Student: The target is a Cro/C1-type HTH DNA-binding domain-containing protein from an unclassified Arthrobacter.

Target sequence: MNKEPAQADNSADVEIADRIMHAMIVKGVNLKALSAETDISYSTLRRSLHQTRDDRRSFSIQELCRIAGALNTPASTLLPDDMAVRSAA

Starting nanobody: EVQLVESGGGVVQPGGSLRLSCVASRIKVSHYVMAWYRQTPGNQRDWLATITTSGNIFYADSVKGRFTVSRDNAKNTVYLQMNSLRPEDTALYYCRDYLADYWGQGTLVTVSS

This is the structural model for those sequences.
């Protein structure tokens, strides 16, 4: 049927990575701090956030929840609008 | 190695406009989340604006309506158009790919009162 949960299409993975990096930028959280707070290794985070696709991996739901917690933001803010609750008008 | 070079700074009178450029090497700016910051002496850097790979743009409240981010993929350049400049916009301006984990030299903007 469909691919495994970790096999989201490229645009969804790109947008999730974009939103994580934007939240990090706004909150002043660098990659080392995010790694420490989430207990996800620095190399894993960098690979998952890097835009080249050779070794990129999708984040699991558990990883996304840990990242959202570390950034003190709802997990839905890290998802593309078509996968997240639509923002109020 | 990745390099980002800011330019376009200068001296301008209040109410004036400037366009800053950020030219990238060894990466495609369209493939990364790019951001603009500014810094005054003795202060932490302030985030100003973000442009994502999907084209979403976010602004800090202090510059919303006056500053505009755009991207020219053919020139591998991100721009910051600054209008209605005020003396408090005087600062050293930086662009950044957040994964780069370094700061360039920046470009100085001075708005004389």
């Amino acid at each position: 049927m469909n691919k495994e949960p970790a096999q989201a299409d490229n645009s969804a993975d790109v947008e999730i990575a974009d939103r994580i990096m934007h939240a990090m930028i706004v909150k002043g959280v660098n990659l080392k701090a995010l790694s420490a707070e989430t207990d996800i290794s620095y190399s894993t985070l960098r690979r998952s956030l890097h835009q080249t696709r050779d070794d990129r991996r999708s984040f699991s739901i558990q990883e996304l929840c840990r990242i959202a917690g570390a950034l003190n933001t709802p997990a839905s803010t890290l998802l593309p609008d078509d996968m997240a609750v639509r923002s109020a008008a | 190695e990745v390099q980002l070079v800011e330019s376009g700074g200068g001296v301008v009178q209040p109410g004036g406009s400037l366009r800053l450029s950020c030219v990238a090497s060894r990466i495609k700016v369209s493939h990364y989340v790019m951001a603009w910051y500014r810094q005054t002496p003795g202060n932490q850097r302030d985030w100003l604006a973000t442009i994502t790979t999907s084209g979403n743009i976010f602004y800090a409240d202090s510059v919303k309506g006056r500053f505009t981010v755009s991207r020219d993929n053919a020139k591998n350049t991100v721009y910051l158009q600054m209008n209605s400049l005020r003396p408090e916009d005087t600062a050293l301006y930086y662009c950044r790919d957040y994964l780069a984990d370094y700061w360039g030299q920046g470009t100085l903007v001075t708005v004389s009162s």

Tutor: Every structure and outcome here is a prediction, with no measured affinity behind it.

Student: Numbering each chain sequentially, what does A35M in the nanobody's CDR1 do?

Tutor: It ranks worse than the parent, our best design so far. Met35 rests against the target's Ile25 as alanine did, but Thr53 and Ser54 in CDR2 lose their hydrogen bonds to the target's Asp18. The longer side chain may nudge the binder out of register.

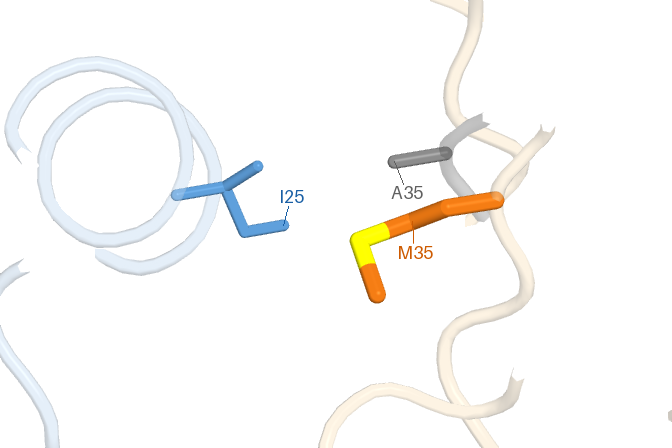
A35M beside target Ile25, with the old side chain gray, the new one orange and target residues blue. In every panel, a dashed line is a polar contact in that particular model; the description keeps to bonds found in a majority of the models.

Student: What about V33K, also in CDR1?

Tutor: The modelled interface deteriorates sharply. Val33 lies against the target's Asp18 and Met21, while the lysine mutant has no reliable placement. Lysine might seem a partner for Asp18, but this spot probably needs something short and nonpolar.

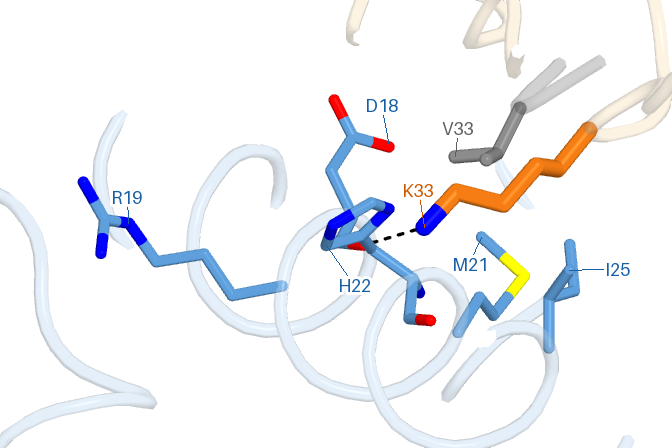
V33K with target Asp18, Met21 and His22.

Student: And T50H in CDR2, together with Y98Q and L99A in CDR3?

Tutor: That mutant underperforms in silico, and its pose is uncertain. In the parent, Thr50 hydrogen-bonds to the target's His22. Tyr98 lies along target Met24, Ile25, Val29 and Asn30, bonding to the backbone of Met24 and Val29, while Leu99 meets Met21, Leu49 and His50. Stripping hydrophobic surface from CDR3 could be costly, though the three effects cannot be separated.

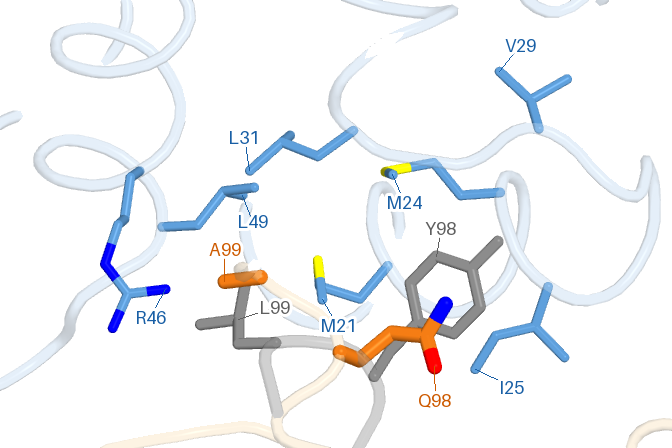
Y98Q and L99A with target Met21, Met24, Ile25 and Leu49.

Student: How does A35V fare with T53P and F58L in CDR2?

Tutor: It ranks far worse, with no dependable binding mode. The parent's Thr53 hydrogen-bonds to target Asp18 through both backbone and side chain, and proline has neither the amide hydrogen nor the hydroxyl for that. The mutant also removes Phe58's ring from target His22 and adds bulk beside Ile25, so any of the three could contribute.

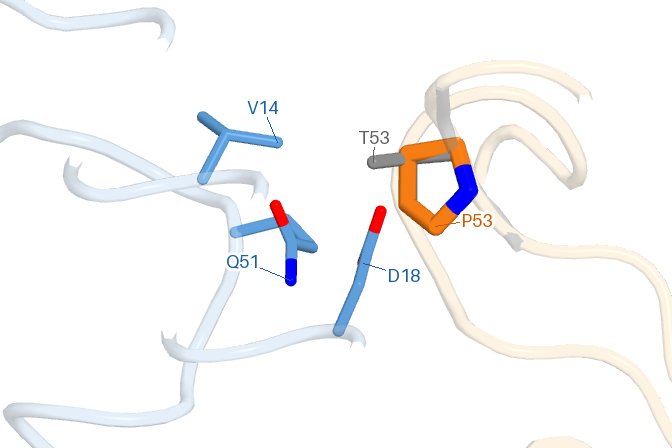
T53P, overlaid on the parent's pose, with target Val14, Asp18 and Gln51.

Student: Suppose A35M comes with T50L and T52N in CDR2.

Tutor: This is computed to be strongly unfavorable, and the nanobody finds no settled position. Leucine cannot make Thr50's hydrogen bond to target His22, and asparagine reshapes the spot where Thr52 meets Asp18. Since A35M alone cost less, the CDR2 substitutions probably add to the damage.

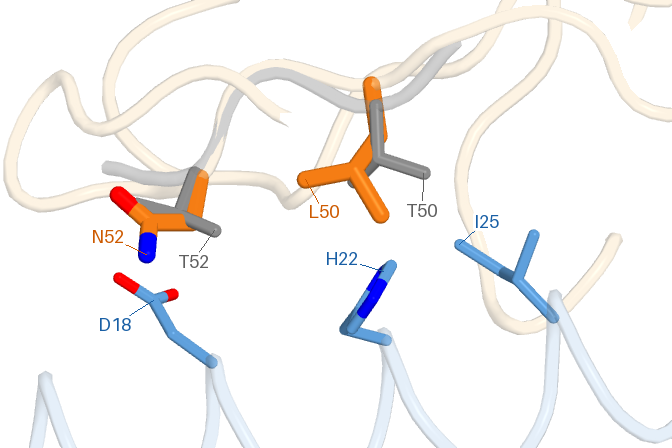
T50L and T52N, overlaid on the parent's pose, with target Asp18, His22 and Ile25.

Student: What happens with V33K, A35G and T52W?

Tutor: Binding is predicted to weaken greatly, and there is no trustworthy pose to inspect. V33K was already very harmful alone. Glycine removes the methyl group facing target Ile25, and tryptophan puts a large ring where threonine fitted against Asp18, but their own effects are hidden.

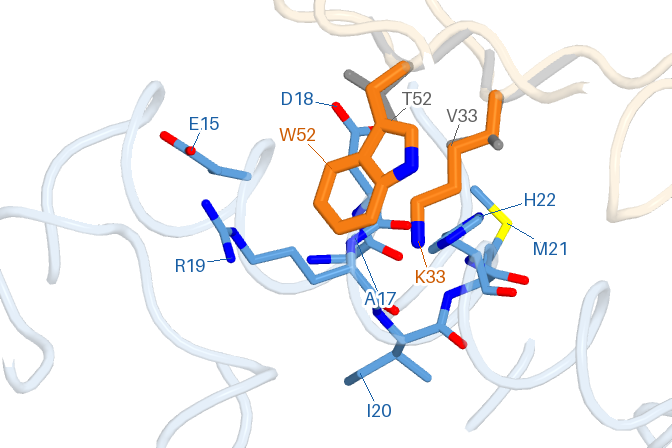
V33K and T52W, overlaid on the parent's pose, with target Asp18, Met21 and His22.

Student: How about Y32H in CDR1, with T53F and Y98T?

Tutor: The mutant ranks worse. Tyr32 leaned on the target's His50, which histidine only grazes. Phe53 reaches target Val14 and Gln51 and keeps the backbone hydrogen bond to Asp18, but loses the side-chain one. Thr98 touches Met21 and Ile25 while giving up tyrosine's bonds to the target backbone. The new contacts apparently do not repay the losses.

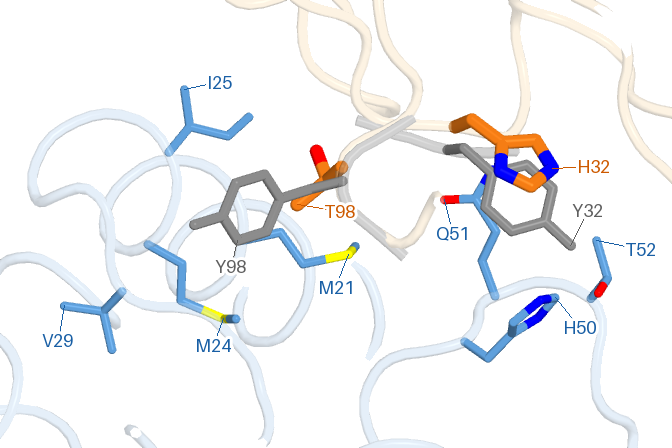
Y98T and Y32H with target Met21, Ile25 and His50.

Student: What does Y98W do by itself?

Tutor: The modelled interface improves, and this becomes the parent. Trp98 gives up tyrosine's hydrogen bonds but spreads over the target's Met21, Met24, Ile25, Leu31, Leu49 and His50. A broad ring plausibly suits this largely hydrophobic patch. The binder's Leu99 loses its hold on Met21 and His50, while Asn56 in CDR2 gains a hydrogen bond to target Glu15.

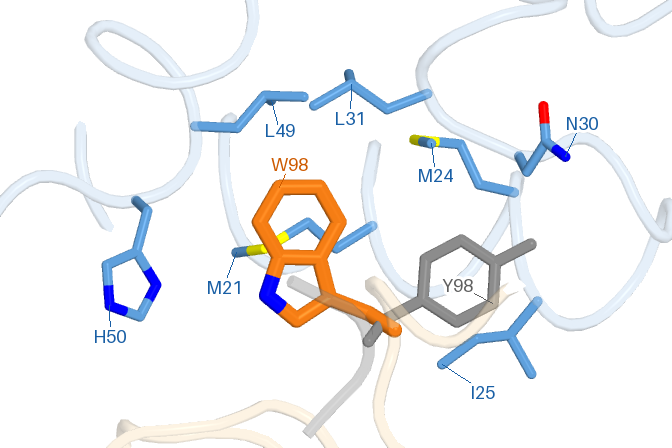
Y98W with target Met21, Met24, Ile25, Leu31, Leu49 and His50.

Student: On that parent, what comes of T50A, F58Y and L99I?

Tutor: They underperform badly in silico. Ala50 loses threonine's hydrogen bond and packing with target His22 and only brushes Ile25, and the bond from Asn56 to target Glu15 disappears. Tyr58 still meets His22. Ile99 makes firmer contact with target Leu31 than leucine did and adds a backbone hydrogen bond to Tyr42. Losing Thr50 is a reasonable suspect, though it is not isolated.

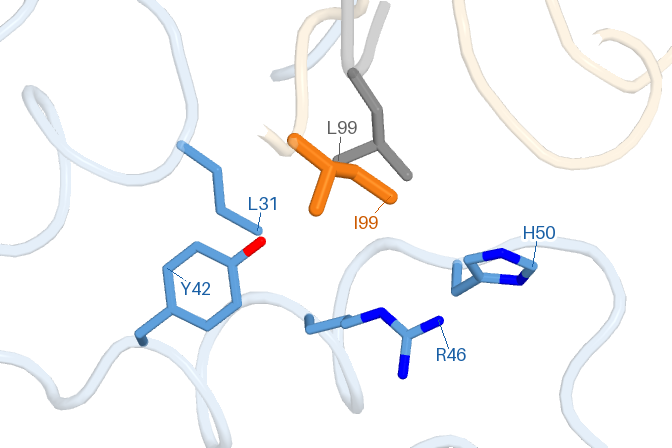
L99I with target Leu31, Tyr42 and Arg46.

Student: And F58L alone?

Tutor: It ranks far worse, leaving the pose undefined. Phe58 sits against the target's His22. Leucine is also hydrophobic, so the likely requirement is a flat aromatic face against the histidine ring.

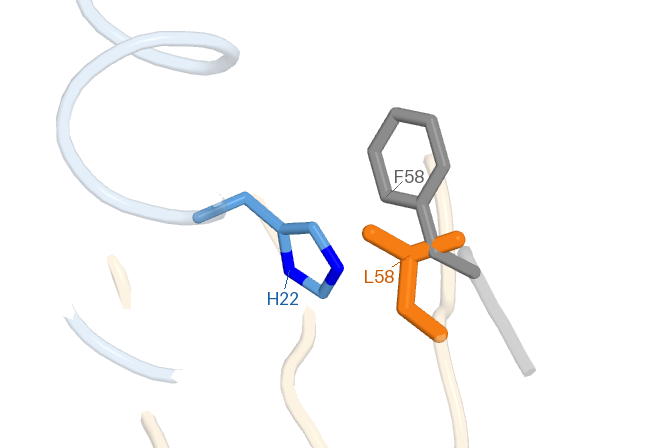
F58L beside target His22.

Student: What is the effect of A100R in CDR3?

Tutor: It is computed to be unfavorable. Neither alanine nor arginine makes lasting contact with the target, yet CDR2 rearranges. Thr50 leaves target His22 for Ile25, and Thr53 loses its side-chain bond to Asp18 as Asn56 gains a bond there. The contacts do not explain how position 100 causes this.

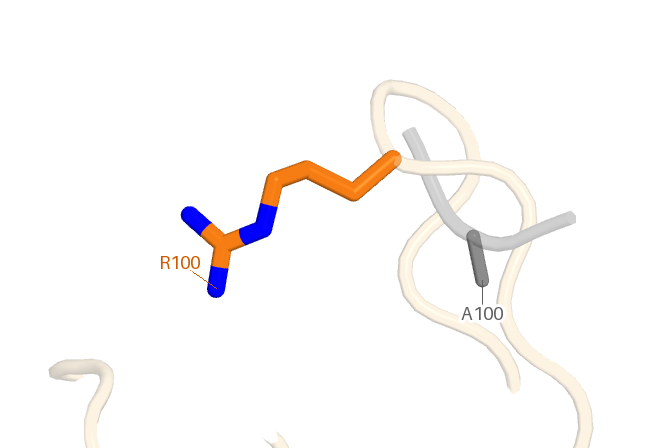
A100R, with the parent overlaid on the mutant's pose and no target residue close enough to draw.

Student: How do Y32K and N56Y do with D101A in CDR3?

Tutor: The modelled interface deteriorates, and the pose shifts. Lys32 gives up tyrosine's contact with target His50 and only skims Gln51. Tyr56 lies against target Glu15 without asparagine's hydrogen bond, and position 101 stays off the target. Thr53 gains contact with Gln51, but Trp98 loses His50. No single cause stands out.

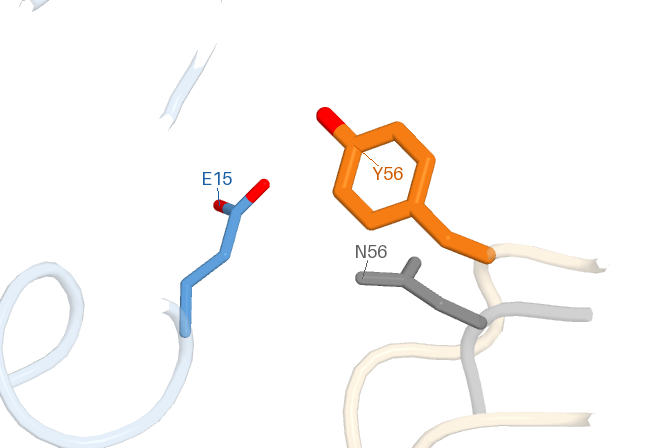
N56Y beside target Glu15.

Student: What about F58Y by itself?

Tutor: It ranks about level with the parent, which stays. Tyrosine meets target His22 as phenylalanine did, and Thr52 picks up a hydrogen bond to target Asp18. Set beside F58L, this suggests that the ring matters and the hydroxyl is tolerated. It also makes F58Y an unlikely cause of the earlier drop with T50A and L99I.

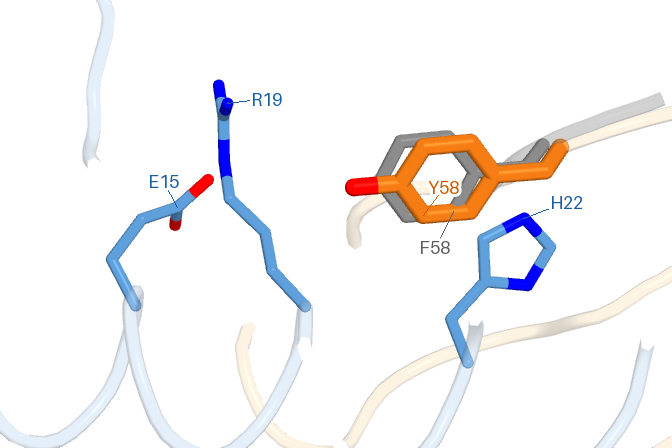
F58Y with target Glu15, Arg19 and His22.

Student: What do S54D, L99W and D101W do together?

Tutor: They outperform the parent in silico, and all three carry forward. Leu99 was only skirting target Leu31 and Arg46, whereas Trp99 nestles against both, along with Met21, Leu49 and His50. Trp98 releases Leu49 but gains a hydrogen bond to the Met21 backbone. The binder's Tyr32 and Ala35 lose their contacts with His50 and Ile25.

Asp54 trades serine's hydrogen bonds to target Asp18 for a negative charge near Glu15 and Asp18, which looks like a liability, and Trp101 makes no stable contact. Trp99 is therefore the likeliest source of the gain, although this mutant cannot prove it.

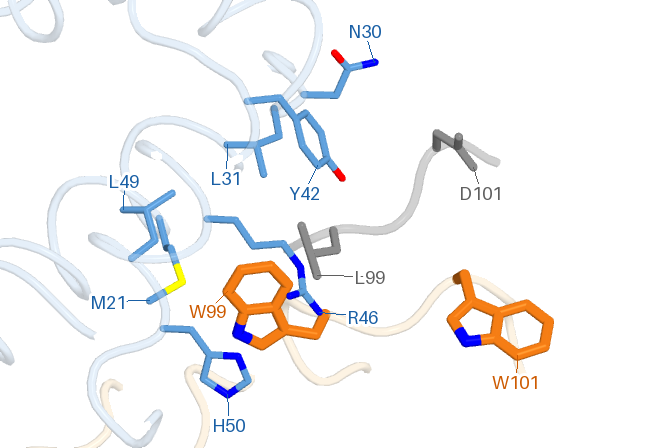
L99W and D101W with target Met21, Leu31, Arg46, Leu49 and His50.

Student: From there, what about V33D, T52S and N56L?

Tutor: Binding is predicted to weaken sharply, and no convincing pose emerges. Aspartate would put a negative charge beside target Asp18 and Met21, where valine fitted. Serine drops Thr52's methyl group, and leucine cannot make Asn56's hydrogen bond to target Glu15. The result fits a dislike of either charge at position 33, with the caveat that three things change.

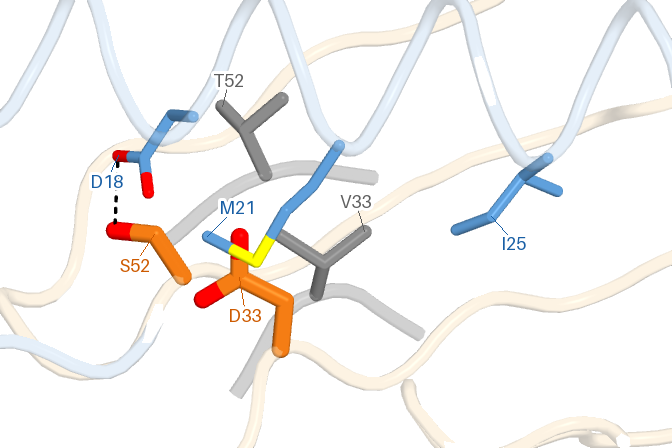
V33D and T52S with target Asp18, Met21 and Ile25.

Student: And D54A, N56H and F58S, all in CDR2?

Tutor: That mutant ranks far worse and cannot be placed with any certainty. Alanine should relieve the repulsion from target Glu15 and Asp18, while histidine changes Glu15's hydrogen-bond partner. Serine removes the ring against target His22, which, judging by F58L, could mask any benefit.

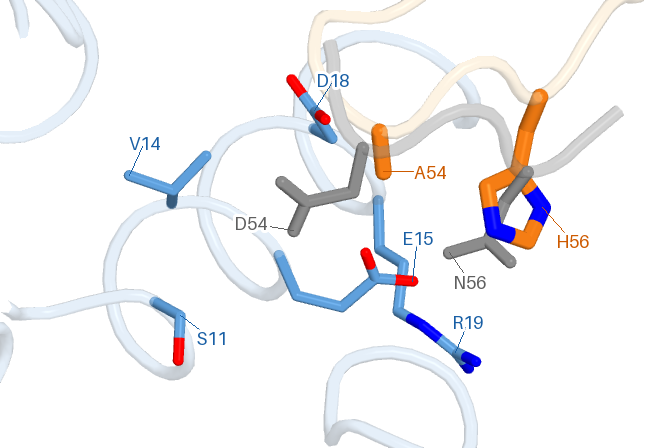
D54A and N56H with target Glu15 and Asp18.

Student: How does N56T fare with W98F and W99L?

Tutor: The modelled interface deteriorates greatly. Thr56 loses the bond to target Glu15. Phe98 keeps target Met21, Met24 and Ile25, but not Leu31 or the backbone hydrogen bond. Leu99 retains only His50 from tryptophan's broad footprint, and framework Tyr37 loses target Ile25. Shrinking both CDR3 rings seems to leave the hydrophobic patch poorly covered.

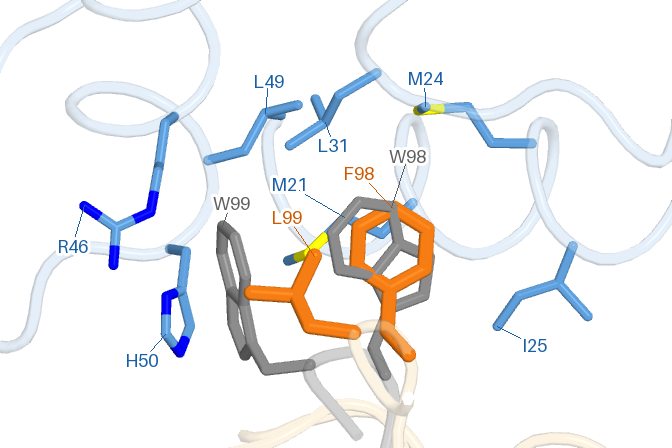
W98F and W99L with target Met21, Met24, Ile25, Leu31 and His50.

Student: What about N56T and W98F with F58Y?

Tutor: This combination is computed to be favorable and becomes the parent. Thr56 again makes no lasting contact, and Phe98 again covers target Met21, Met24 and Ile25. Tyr58 stays on His22, and Ala35 regains Ile25.

Compared with the previous mutant, it keeps Trp99 and adds F58Y. Since F58Y made little difference earlier, Trp99 probably accounts for most of that gap. With Trp99 covering target Leu31, a smaller ring at 98 may fit more easily, but the gain over the parent cannot be assigned to one substitution.

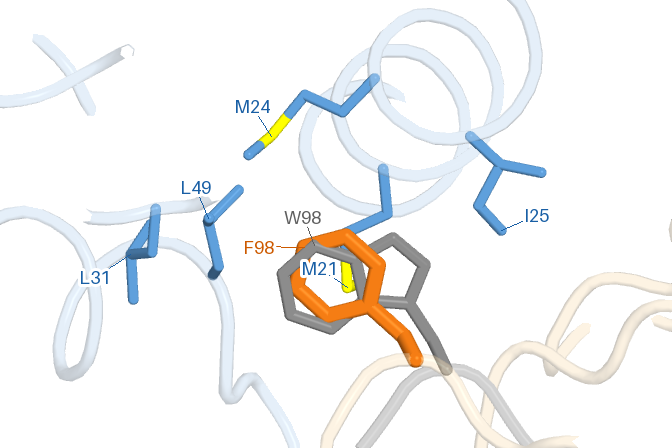
W98F with target Met21, Met24, Ile25 and Leu31.

Student: What happens with T52R, Y58H and F98W?

Tutor: The mutant underperforms by a wide margin in silico, with no reliable pose. Tryptophan at 98 served well in earlier parents, so suspicion falls on CDR2. Arginine may be too long for Thr52's place against target Asp18, despite the opposite charge, and histidine is a smaller, more polar partner for target His22 than tyrosine.

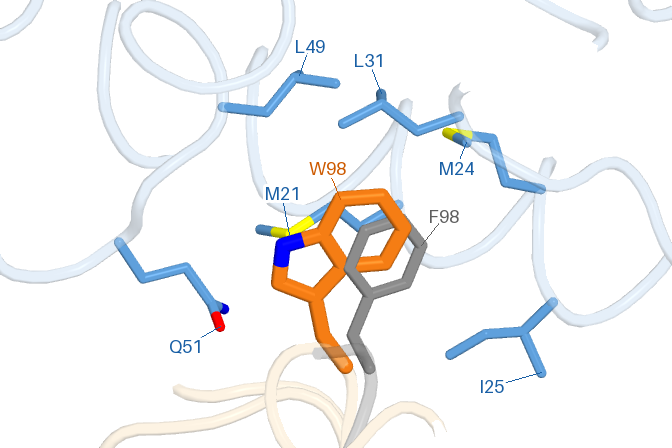
F98W with target Met21, Met24, Ile25 and Leu31.

Student: Which design comes out best overall?

Tutor: The parent made with N56T, F58Y and W98F. It ranks far better than the start, and its interface is predicted with confidence. Relative to the starting nanobody, it carries S54D, N56T, F58Y, Y98F, L99W and D101W.

Final sequence: EVQLVESGGGVVQPGGSLRLSCVASRIKVSHYVMAWYRQTPGNQRDWLATITTDGTIYYADSVKGRFTVSRDNAKNTVYLQMNSLRPEDTALYYCRDFWAWYWGQGTLVTVSS

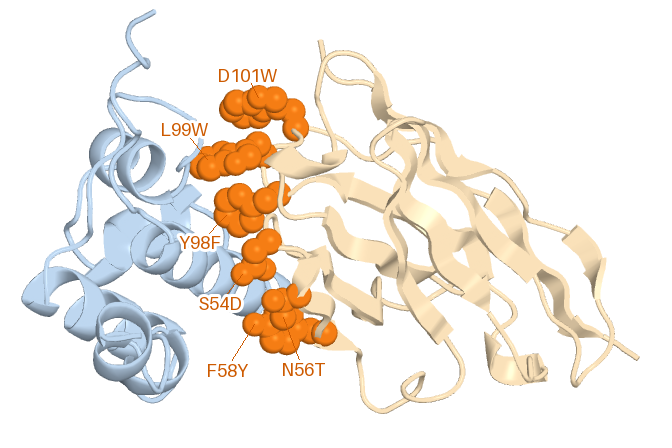
The final complex, with the target pale blue, the binder pale orange and side chains that differ from the start as orange spheres.

Student: So what does this target want from a binder?

Tutor: The predictions favor a close fit along the target helix bearing Asp18, Met21, His22 and Ile25, together with aromatic cover for the neighboring hydrophobic patch. In CDR3, that means an aromatic ring at 98 against target Met21, Met24 and Ile25, and tryptophan at 99 reaching Met21, Leu31, Arg46, Leu49 and His50.

Target His22 is best served by phenylalanine or tyrosine at binder position 58 and a hydrogen bond from Thr50. Around target Asp18, the predictions favor compact residues: Val33, Thr52 and the hydrogen-bonding Thr53. Ala35 is best left small against target Ile25, which framework Tyr37 and Trp47 also touch, though those two are never varied.

They disfavor charge at 33, extra bulk at 35 and loss of the ring at 58. Large residues at 52, proline at 53 and a smaller side chain at 99 also look risky, on evidence from combined substitutions. Asp54, Thr56 and Trp101 arrive in improved mutants without showing any merit of their own, and Asp54 still sits near the like charge of target Asp18, so none should be copied as a rule.